# A nanobody on the helices of a bacterial ferritin

The starting design is a 123-residue nanobody that sits against the helices and an adjoining loop of ferritin, an iron-storage protein, from a Tissierellia bacterium.

Target sequence: MNKELLKGLVEQINLELQSAYIYFGMASYLEESGFAGFSHWMKVQVKEEVSHAMRIYDFLQERGEHIEMLPFEKVDVDYDSVLDVWEKSLVHEKFITASIDKLANLAFDLKDFSAMGMLQWFVDEQVEEEDHFGGAVAQLQMAEGKGSTMLMLDREFGRREG

Starting nanobody: QVQLQESGGGLVQAGGSLRLSCTTSGLTLSLYYLSWFRQAPGEEREFVGAISWSGGSTDYADSVKGRFTISRDNAKNTFYLQMNSLKTEDTAVYYCAASPIRSALLLAAYAYWGQGTQVTVSS

Modelled complex:
């Protein structure tokens, strides 16, 4: 595998795991804020981010590559509001989309078609991720922090399977 | 389109002070972790310091602690690097960066970068 592409994929494993840690910090804030449903939604997302990291890891192992494990950064557990959590989460998911697109473009330019095939799954997954987070932001904006509406959304988010 | 633009670079004598600004457009600054990096010729880009969304938490490289201060003004879409007690080894191109991720170690963690401003510290 090209060294720049391998480095980028190893870094992407770290970014996916860092995303899991970030969402876990958000779940902690949401639980302490009295919103078990919102917290549950984020805990499901933590598990999905771990699975995303494992998908890249498994692909690199199948390619016979050496995988370096990179350190994690501290995450925040204090936020301004439930809406603030999802606004920051949407910005984060858009960053991940751009990171995936950059790697996919590199794999395409290198004609590494098995890497491009693996990355296509992430390209498609990020469309769904941005839609889910964007929809959550829109609902929370419409709620305007109104207590009865926030409790209804908390219950609805708490129904997320996983 | 997101843009970051550094300003305030220039020539300064050792022991002097300089303030860099990073003006941003196309992003809600309160949603980002904001950082300064620098790169001397022939070297890799290195972390200088970072400031949290609210400004309540700051991190600095050991080489600049006590001399450099990062601040932010979200209302003006601008953040700053105040550089005091400048040394010749501070000579570099200085870059501002923004990300939803807090990182001192991983350049790939930064979503947006400025074009850089030259700081030259003469003896």
């Amino acid at each position: 595998m090209n060294k720049e592409l391998l480095k980028g994929l190893v870094e992407q494993i770290n970014l996916e795991l860092q995303s899991a840690y970030i969402y876990f910090g958000m779940a902690s804030y949401l639980e302490e804020s009295g919103f078990a449903g919102f917290s549950h939604w984020m805990k499901v997302q933590v598990k999905e981010e771990v699975s995303h990291a494992m998908r890249i890891y498994d692909f690199l192992q199948e390619r016979g590559e050496h995988i370096e494990m990179l350190p994690f950064e501290k995450v925040d557990v204090d936020y301004d509001s439930v809406l603030d959590v999802w606004e920051k989460s949407l910005v984060h998911e858009k960053f991940i989309t751009a990171s995936i697109d950059k790697l996919a473009n590199l794999a395409f330019d290198l004609k590494d078609f098995s890497a491009m095939g693996m990355l296509q799954w992430f390209v498609d997954e990020q469309v769904e991720e941005e839609d889910h987070f964007g929809g959550a932001v829109a609902q929370l904006q419409m709620a305007e922090g109104k207590g009865s509406t926030m409790l209804m959304l908390d219950r609805e988010f708490g129904r997320r399977e996983g | 389109q997101v843009q970051l633009q550094e300003s305030g670079g220039g020539l300064v004598q050792a022991g002097g002070s300089l303030r860099l600004s990073c003006t941003t457009s196309g992003l809600t600054l309160s949603l980002y972790y904001l950082s300064w990096f620098r790169q001397a010729p022939g070297e890799e880009r290195e972390f200088v310091g970072a400031i949290s969304w609210s400004g309540g938490s700051t991190d600095y490289a050991d080489s600049v602690k006590g001399r450099f201060t990062i601040s932010r003004d979200n209302a003006k879409n601008t953040f700053y690097l105040q550089m005091n007690s400048l040394k010749t080894e501070d000579t570099a191109v200085y870059y501002c960066a923004a990300s939803p991720i807090r990182s001192a170690l991983l350049l790939a963690a930064y979503a947006y970068w400025g074009q850089g401003t030259q700081v030259t510290v003469s003896s």

Residues are numbered sequentially along each chain, not by an antibody scheme. All structures and outcomes here are computed predictions, judged at the interface, and none is a measurement.

CDR3 supplies most of the contact. Its Pro100, Ile101 and Ala111 gather on a helical patch formed by ferritin's Val91, His92 and Phe95. Further along, the binder's Ser103, Ala104 and Leu105 run past the target loop bearing Pro71 and Glu73, and its Leu106 rests on the target's Glu11 and Leu15. From CDR1, Leu31 and Tyr32 lean on ferritin's Val91, while Trp53 of CDR2 lies against its Asp76, Tyr79 and Lys88.

Each step mutates the best design so far, the parent sequence, and is compared with it.

## CDR1 and CDR3 around ferritin's Val91

The first step changes tyrosine 32 to asparagine, isoleucine 101 to leucine, serine 103 to proline and alanine 109 to threonine, and the result is a large predicted loss. The variant cannot be placed reliably on ferritin, so there are no new contacts to read. In the parent, Tyr32 covers the target's Val91, Ile101 its His92 and Phe95, and Ser103 its Glu73, while Ala109 only grazes Leu15 and Phe95. A lost ring or a proline-stiffened loop could matter, but the mutations cannot be separated.

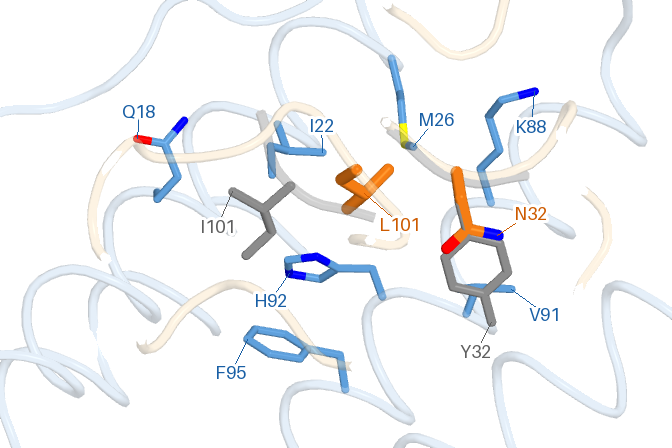
Isoleucine 101 to leucine and tyrosine 32 to asparagine, overlaid on the parent's pose near ferritin's Val91, His92 and Phe95, with old side chains gray, new ones orange and target residues blue. Only one of the repeated predictions is pictured each time, with dashes for its possible hydrogen bonds; a bond that most other predictions lack is treated as absent in the text.

Next, tyrosine 32 to arginine, isoleucine 101 to valine, alanine 108 to lysine and tyrosine 110 to arginine together bring a large predicted loss. Again no dependable pose emerges. The parent's Ala108 and Tyr110 both skim ferritin's Phe95, so the set places long, charged side chains around a largely nonpolar patch while trimming Ile101. That may be the trouble, though no single mutation is isolated.

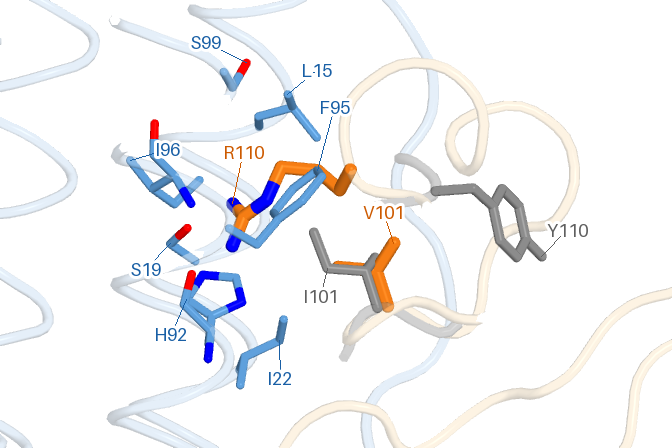
Isoleucine 101 to valine and tyrosine 110 to arginine, superimposed on the parent's pose beside ferritin's Leu15, Ile22, His92 and Phe95.

Leucine 31 to isoleucine, on its own, gives a large predicted loss. The leucine lies against the target's Glu87 and Val91, whereas its isomer leaves the binding mode uncertain. Size and hydrophobicity are unchanged, which suggests shape: isoleucine branches right beside the backbone and may not suit this part of CDR1.

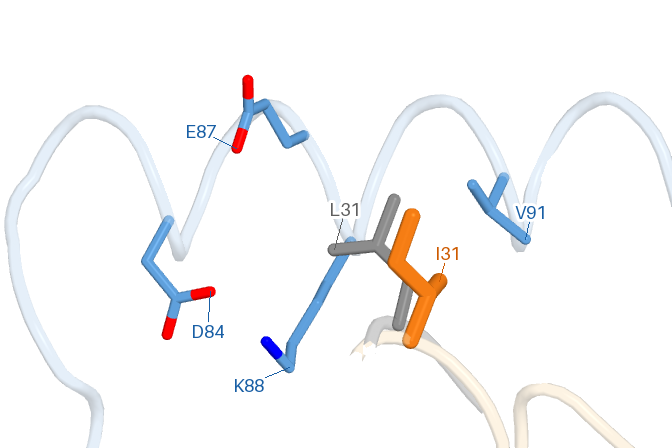
Leucine 31 to isoleucine, with ferritin's Asp84, Glu87, Lys88 and Val91.

With tyrosine 32 to threonine, the predicted loss is also large, and the complex is poorly defined. Threonine probably cannot replace the broad surface that the ring presents to the target's Val91. The earlier asparagine and arginine variants fit that reading, but only this step tests the position alone.

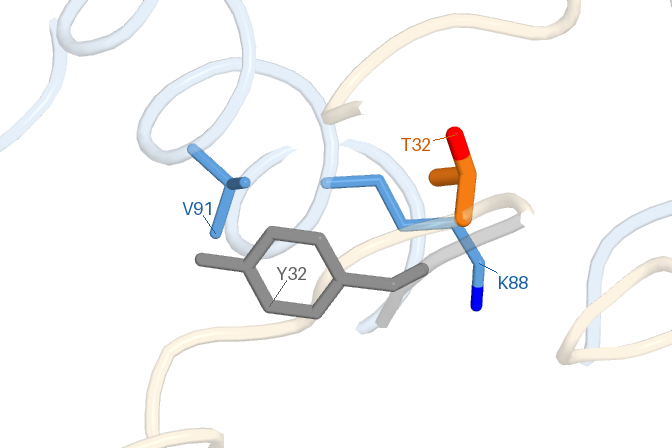
Tyrosine 32 to threonine, set on the parent's pose next to ferritin's Lys88 and Val91.

Changing leucine 31 to aspartate yields a predicted gain. Asp31 gives up the packing on ferritin's Glu87, keeps that on Val91 and forms a salt bridge with Lys88. Alongside it, the binder's Ser30 gains a backbone hydrogen bond to Lys88, and its Tyr33 settles against the target's Asp76. These additions seem to outweigh the nearby like charge of ferritin's Asp84. Aspartate also branches at the same carbon as leucine, consistent with the shape argument. This variant becomes the parent sequence.

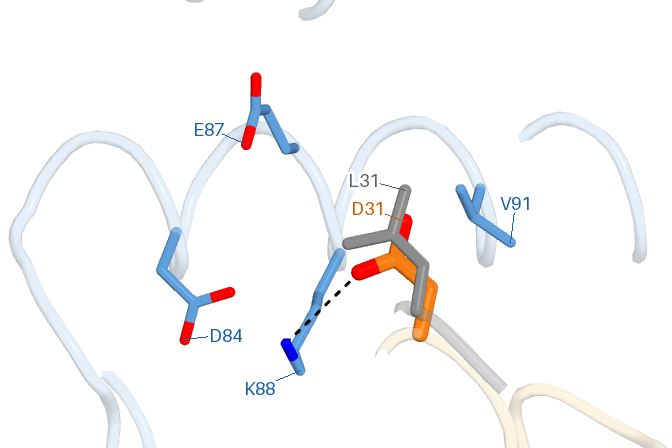
Leucine 31 to aspartate among ferritin's Asp84, Glu87, Lys88 and Val91.

## Along CDR3 and its neighbours

Leucine 106 to asparagine comes out as a predicted loss. The leucine packs against the target's Glu11 and Leu15; the asparagine instead hydrogen-bonds to Asn14, and the binder's Ile101 slips off Phe95. An exposed hydrogen bond, which competes with water, is probably poor payment for that nonpolar contact.

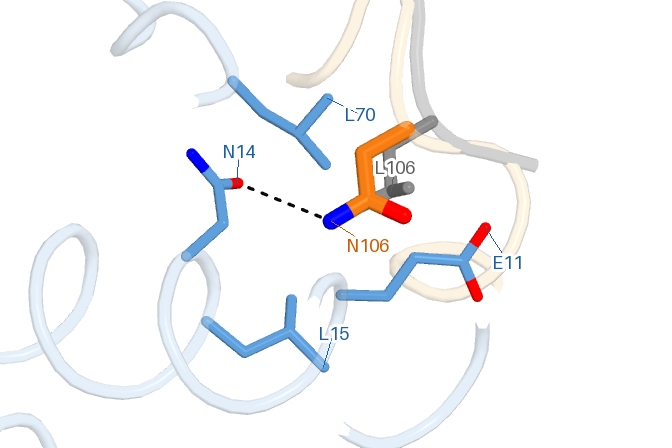
Leucine 106 to asparagine, shown with ferritin's Glu11, Asn14, Leu15 and Leu70.

A step with only serine 103 to alanine produces a large predicted loss. Both side chains merely brush the target's Glu73 in this background, but the whole pose shifts. The binder's Ile101 and Leu106 pick up contacts with Glu73, and its Tyr110 bonds to Asn14, while CDR1 loses both the salt bridge and the backbone hydrogen bond to Lys88. Losing that anchor may be the cost, although the local contacts do not explain why removing a hydroxyl moves the nanobody.

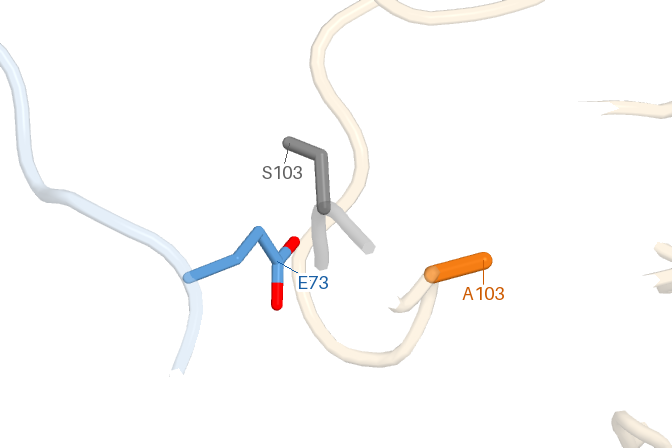
Serine 103 to alanine beside ferritin's Glu73.

Mutating serine 99 to aspartate leads to a large predicted loss. The binder's Ser99 has no consistent contact with ferritin, yet the variant finds no trustworthy pose. Contacts offer no explanation here; perhaps a charge at the base of CDR3 disturbs the loop.

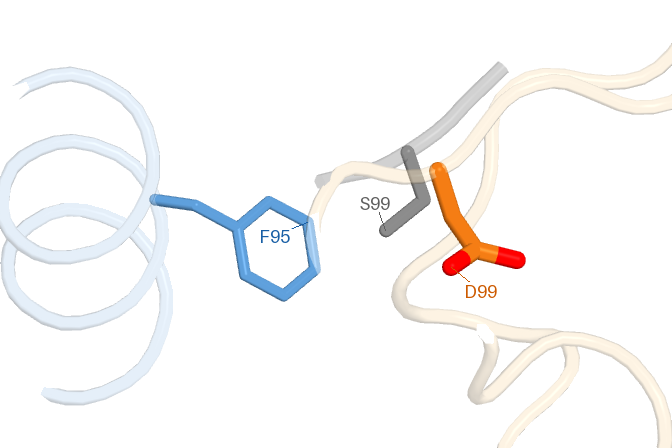
Serine 99 to aspartate in the binder, with ferritin's Phe95.

The next step combines tyrosine 32 to arginine, proline 100 to lysine, arginine 102 to phenylalanine and tyrosine 110 to leucine, for a large predicted loss. The nanobody's position is unresolved. In the parent, Arg102 only skirts the target's Glu73 and Lys74, and Tyr110 its Phe95, but Tyr32 and Pro100 cover the patch around Val91. Replacing those rings with flexible, charged chains is a plausible cause, though unproven.

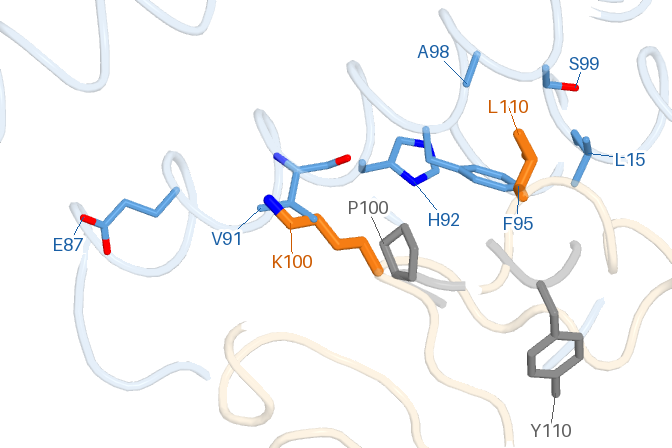
Proline 100 to lysine and tyrosine 110 to leucine, laid over the parent's pose near ferritin's Val91, His92 and Phe95.

Aspartate 31 to lysine, isoleucine 101 to leucine, serine 103 to alanine and alanine 104 to serine likewise amount to a large predicted loss, with no credible placement. The parent's Ile101 sits on ferritin's Ile22, His92 and Phe95, and its Ala104 backbone bonds to Glu73. Lysine at binder position 31 would turn the salt bridge with Lys88 into a repulsion, but the set also contains Ala103, already costly alone, so the blame stays unassigned.

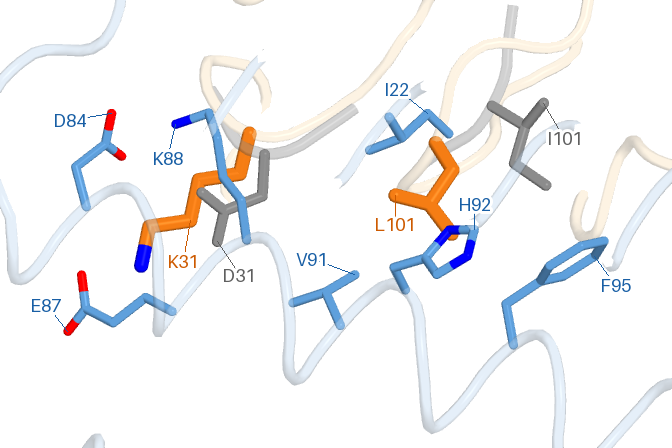
Isoleucine 101 to leucine and aspartate 31 to lysine, placed on the parent's pose with ferritin's Ile22, Lys88, His92 and Phe95.

Serine 30 to glutamine, isoleucine 101 to methionine, serine 103 to alanine and alanine 104 to arginine together make a predicted gain. The backbone hydrogen bonds from binder position 30 to ferritin's Lys88 and from position 104 to Glu73 both survive the new side chains. Met101 keeps the target's His92 and Phe95 and trades Ile22 for Leu15, as a flexible nonpolar chain readily might. The binder's Arg102 now packs against Glu73, while Tyr33 loses its packing on Asp76. Ala103 still only brushes Glu73, and its earlier cost evidently depends on context. No one mutation can take the credit, and all four pass into the new parent sequence.

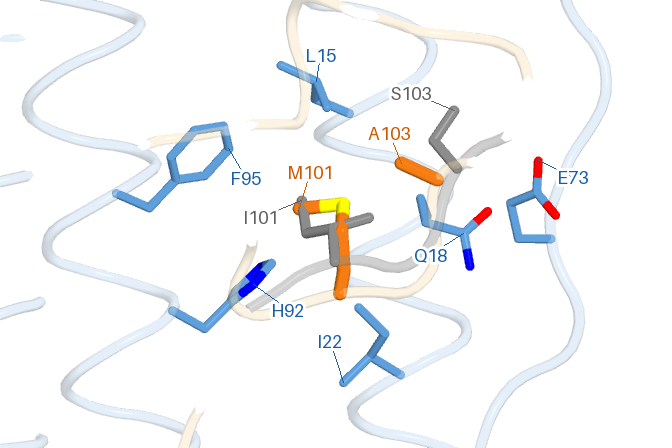
Isoleucine 101 to methionine and serine 103 to alanine, with ferritin's Leu15, Ile22, Glu73, His92 and Phe95.

For alanine 109 to aspartate, the outcome is a large predicted loss. The alanine lies at the fringe of the target's Leu15 and Phe95, and with aspartate the pose is no longer reliable. A carboxylate there would probably shed water without finding a good partner.

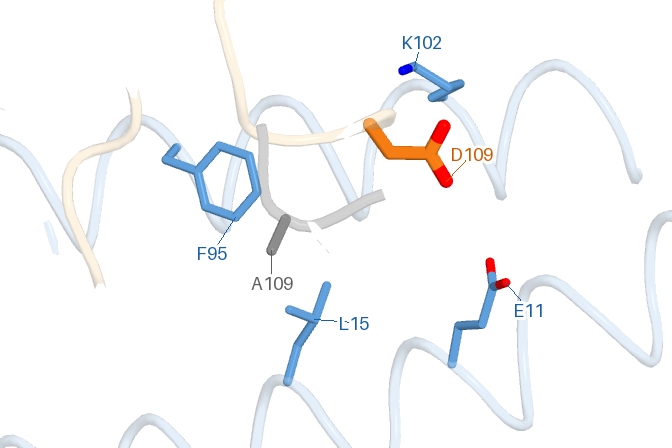
Alanine 109 to aspartate, overlaid on the parent's pose near ferritin's Glu11, Leu15, Phe95 and Lys102.

## CDR2 and the CDR3 turn beside ferritin's loop

Tryptophan 53 to arginine leaves the prediction essentially unchanged. The indole packs against the target's Asp76, Tyr79 and Lys88. Arginine forms a salt bridge with Asp76 and still lies along Lys88, but gives up Tyr79 and brings its positive charge close to that lysine. Elsewhere, the binder's Ala108 meets Glu11. The exchanges appear to cancel, and the parent keeps its tryptophan.

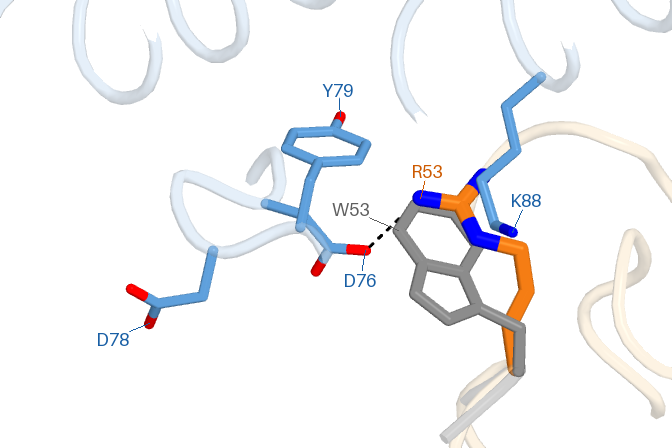
Tryptophan 53 to arginine among ferritin's Asp76, Asp78, Tyr79 and Lys88.

From leucine 105 to glycine comes a predicted gain. The leucine by now makes only glancing contact with the target's Pro71 and Glu73, and glycine makes none that lasts. The binder's Ala108 closes on Glu11, while Arg104 loses its backbone hydrogen bond to Glu73 and Leu106 its contact with Leu15. The contacts alone do not account for the gain; glycine may let the loop turn with less strain. Gly105 is carried forward.

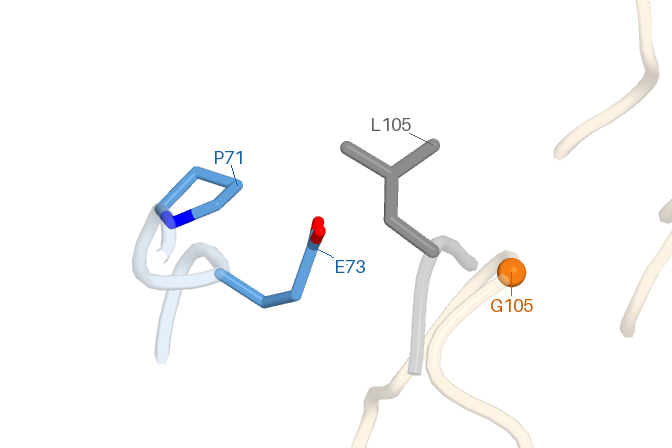
Leucine 105 to glycine next to ferritin's Pro71 and Glu73.

Leucine 106 to isoleucine registers a predicted loss. Leucine packs on the target's Glu11, whereas isoleucine only grazes Asn14, Pro71 and Glu73, and the binder's Arg104 comes away from Glu73. Taken with the asparagine result, this suggests that the position needs leucine's shape as well as its nonpolar character.

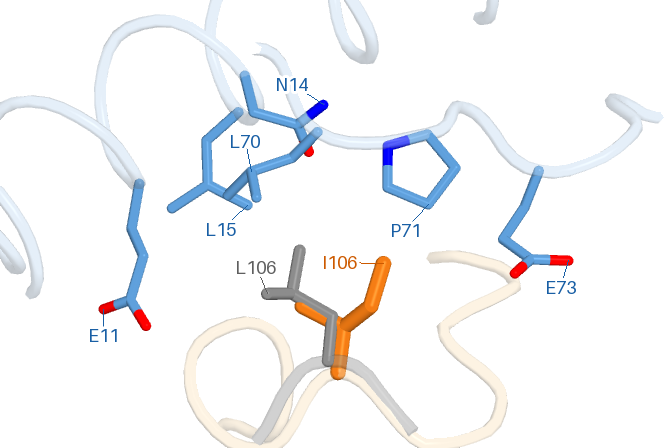
Leucine 106 to isoleucine, with ferritin's Glu11, Asn14, Leu15, Pro71 and Glu73.

## The resulting interface

The best design overall carries Gln30, Asp31, Met101, Ala103, Arg104 and Gly105. It represents a large predicted gain over the start, and its interface is modelled with confidence.

Final nanobody: QVQLQESGGGLVQAGGSLRLSCTTSGLTLQDYYLSWFRQAPGEEREFVGAISWSGGSTDYADSVKGRFTISRDNAKNTFYLQMNSLKTEDTAVYYCAASPMRARGLLAAYAYWGQGTQVTVSS

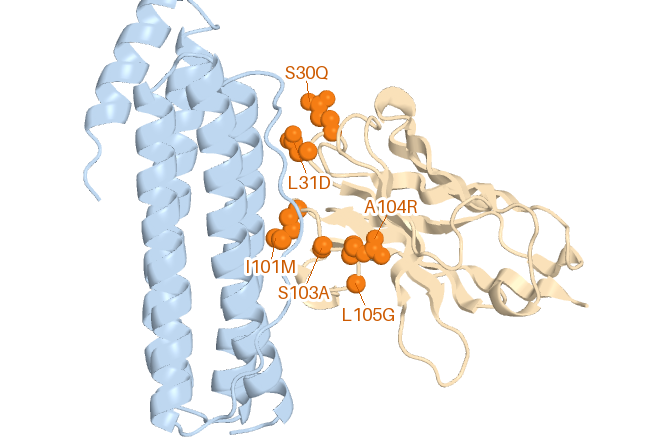
The whole final complex, with ferritin pale blue, the nanobody pale orange and the side chains that differ from the start as orange spheres.

The predictions favor a binder that covers ferritin's Val91, His92 and Phe95 with uncharged side chains: an aromatic ring at position 32, proline at 100, a nonpolar chain such as methionine at 101 and alanine at 111. Around that core, they favor aspartate at 31, paired with the target's Lys88, and leucine at 106 against its Glu11.

The target's loop takes more polar partners. In the final model the binder's Tyr33 hydrogen-bonds to Asp76, Arg102 forms a salt bridge with Asp76 and bonds to the Lys74 backbone, and Arg104 packs on Glu73, although none of these is tested alone. Tryptophan and arginine serve about equally at binder position 53, and glycine is preferred to leucine at 105.

In the binder, the predictions argue against isoleucine at 31 or 106, a small polar residue at 32, asparagine at 106 and aspartate at 99 or 109. They accept alanine at 103 only in the company of other mutations, and they disfavor a shifted pose that pulls CDR1 away from ferritin's Lys88.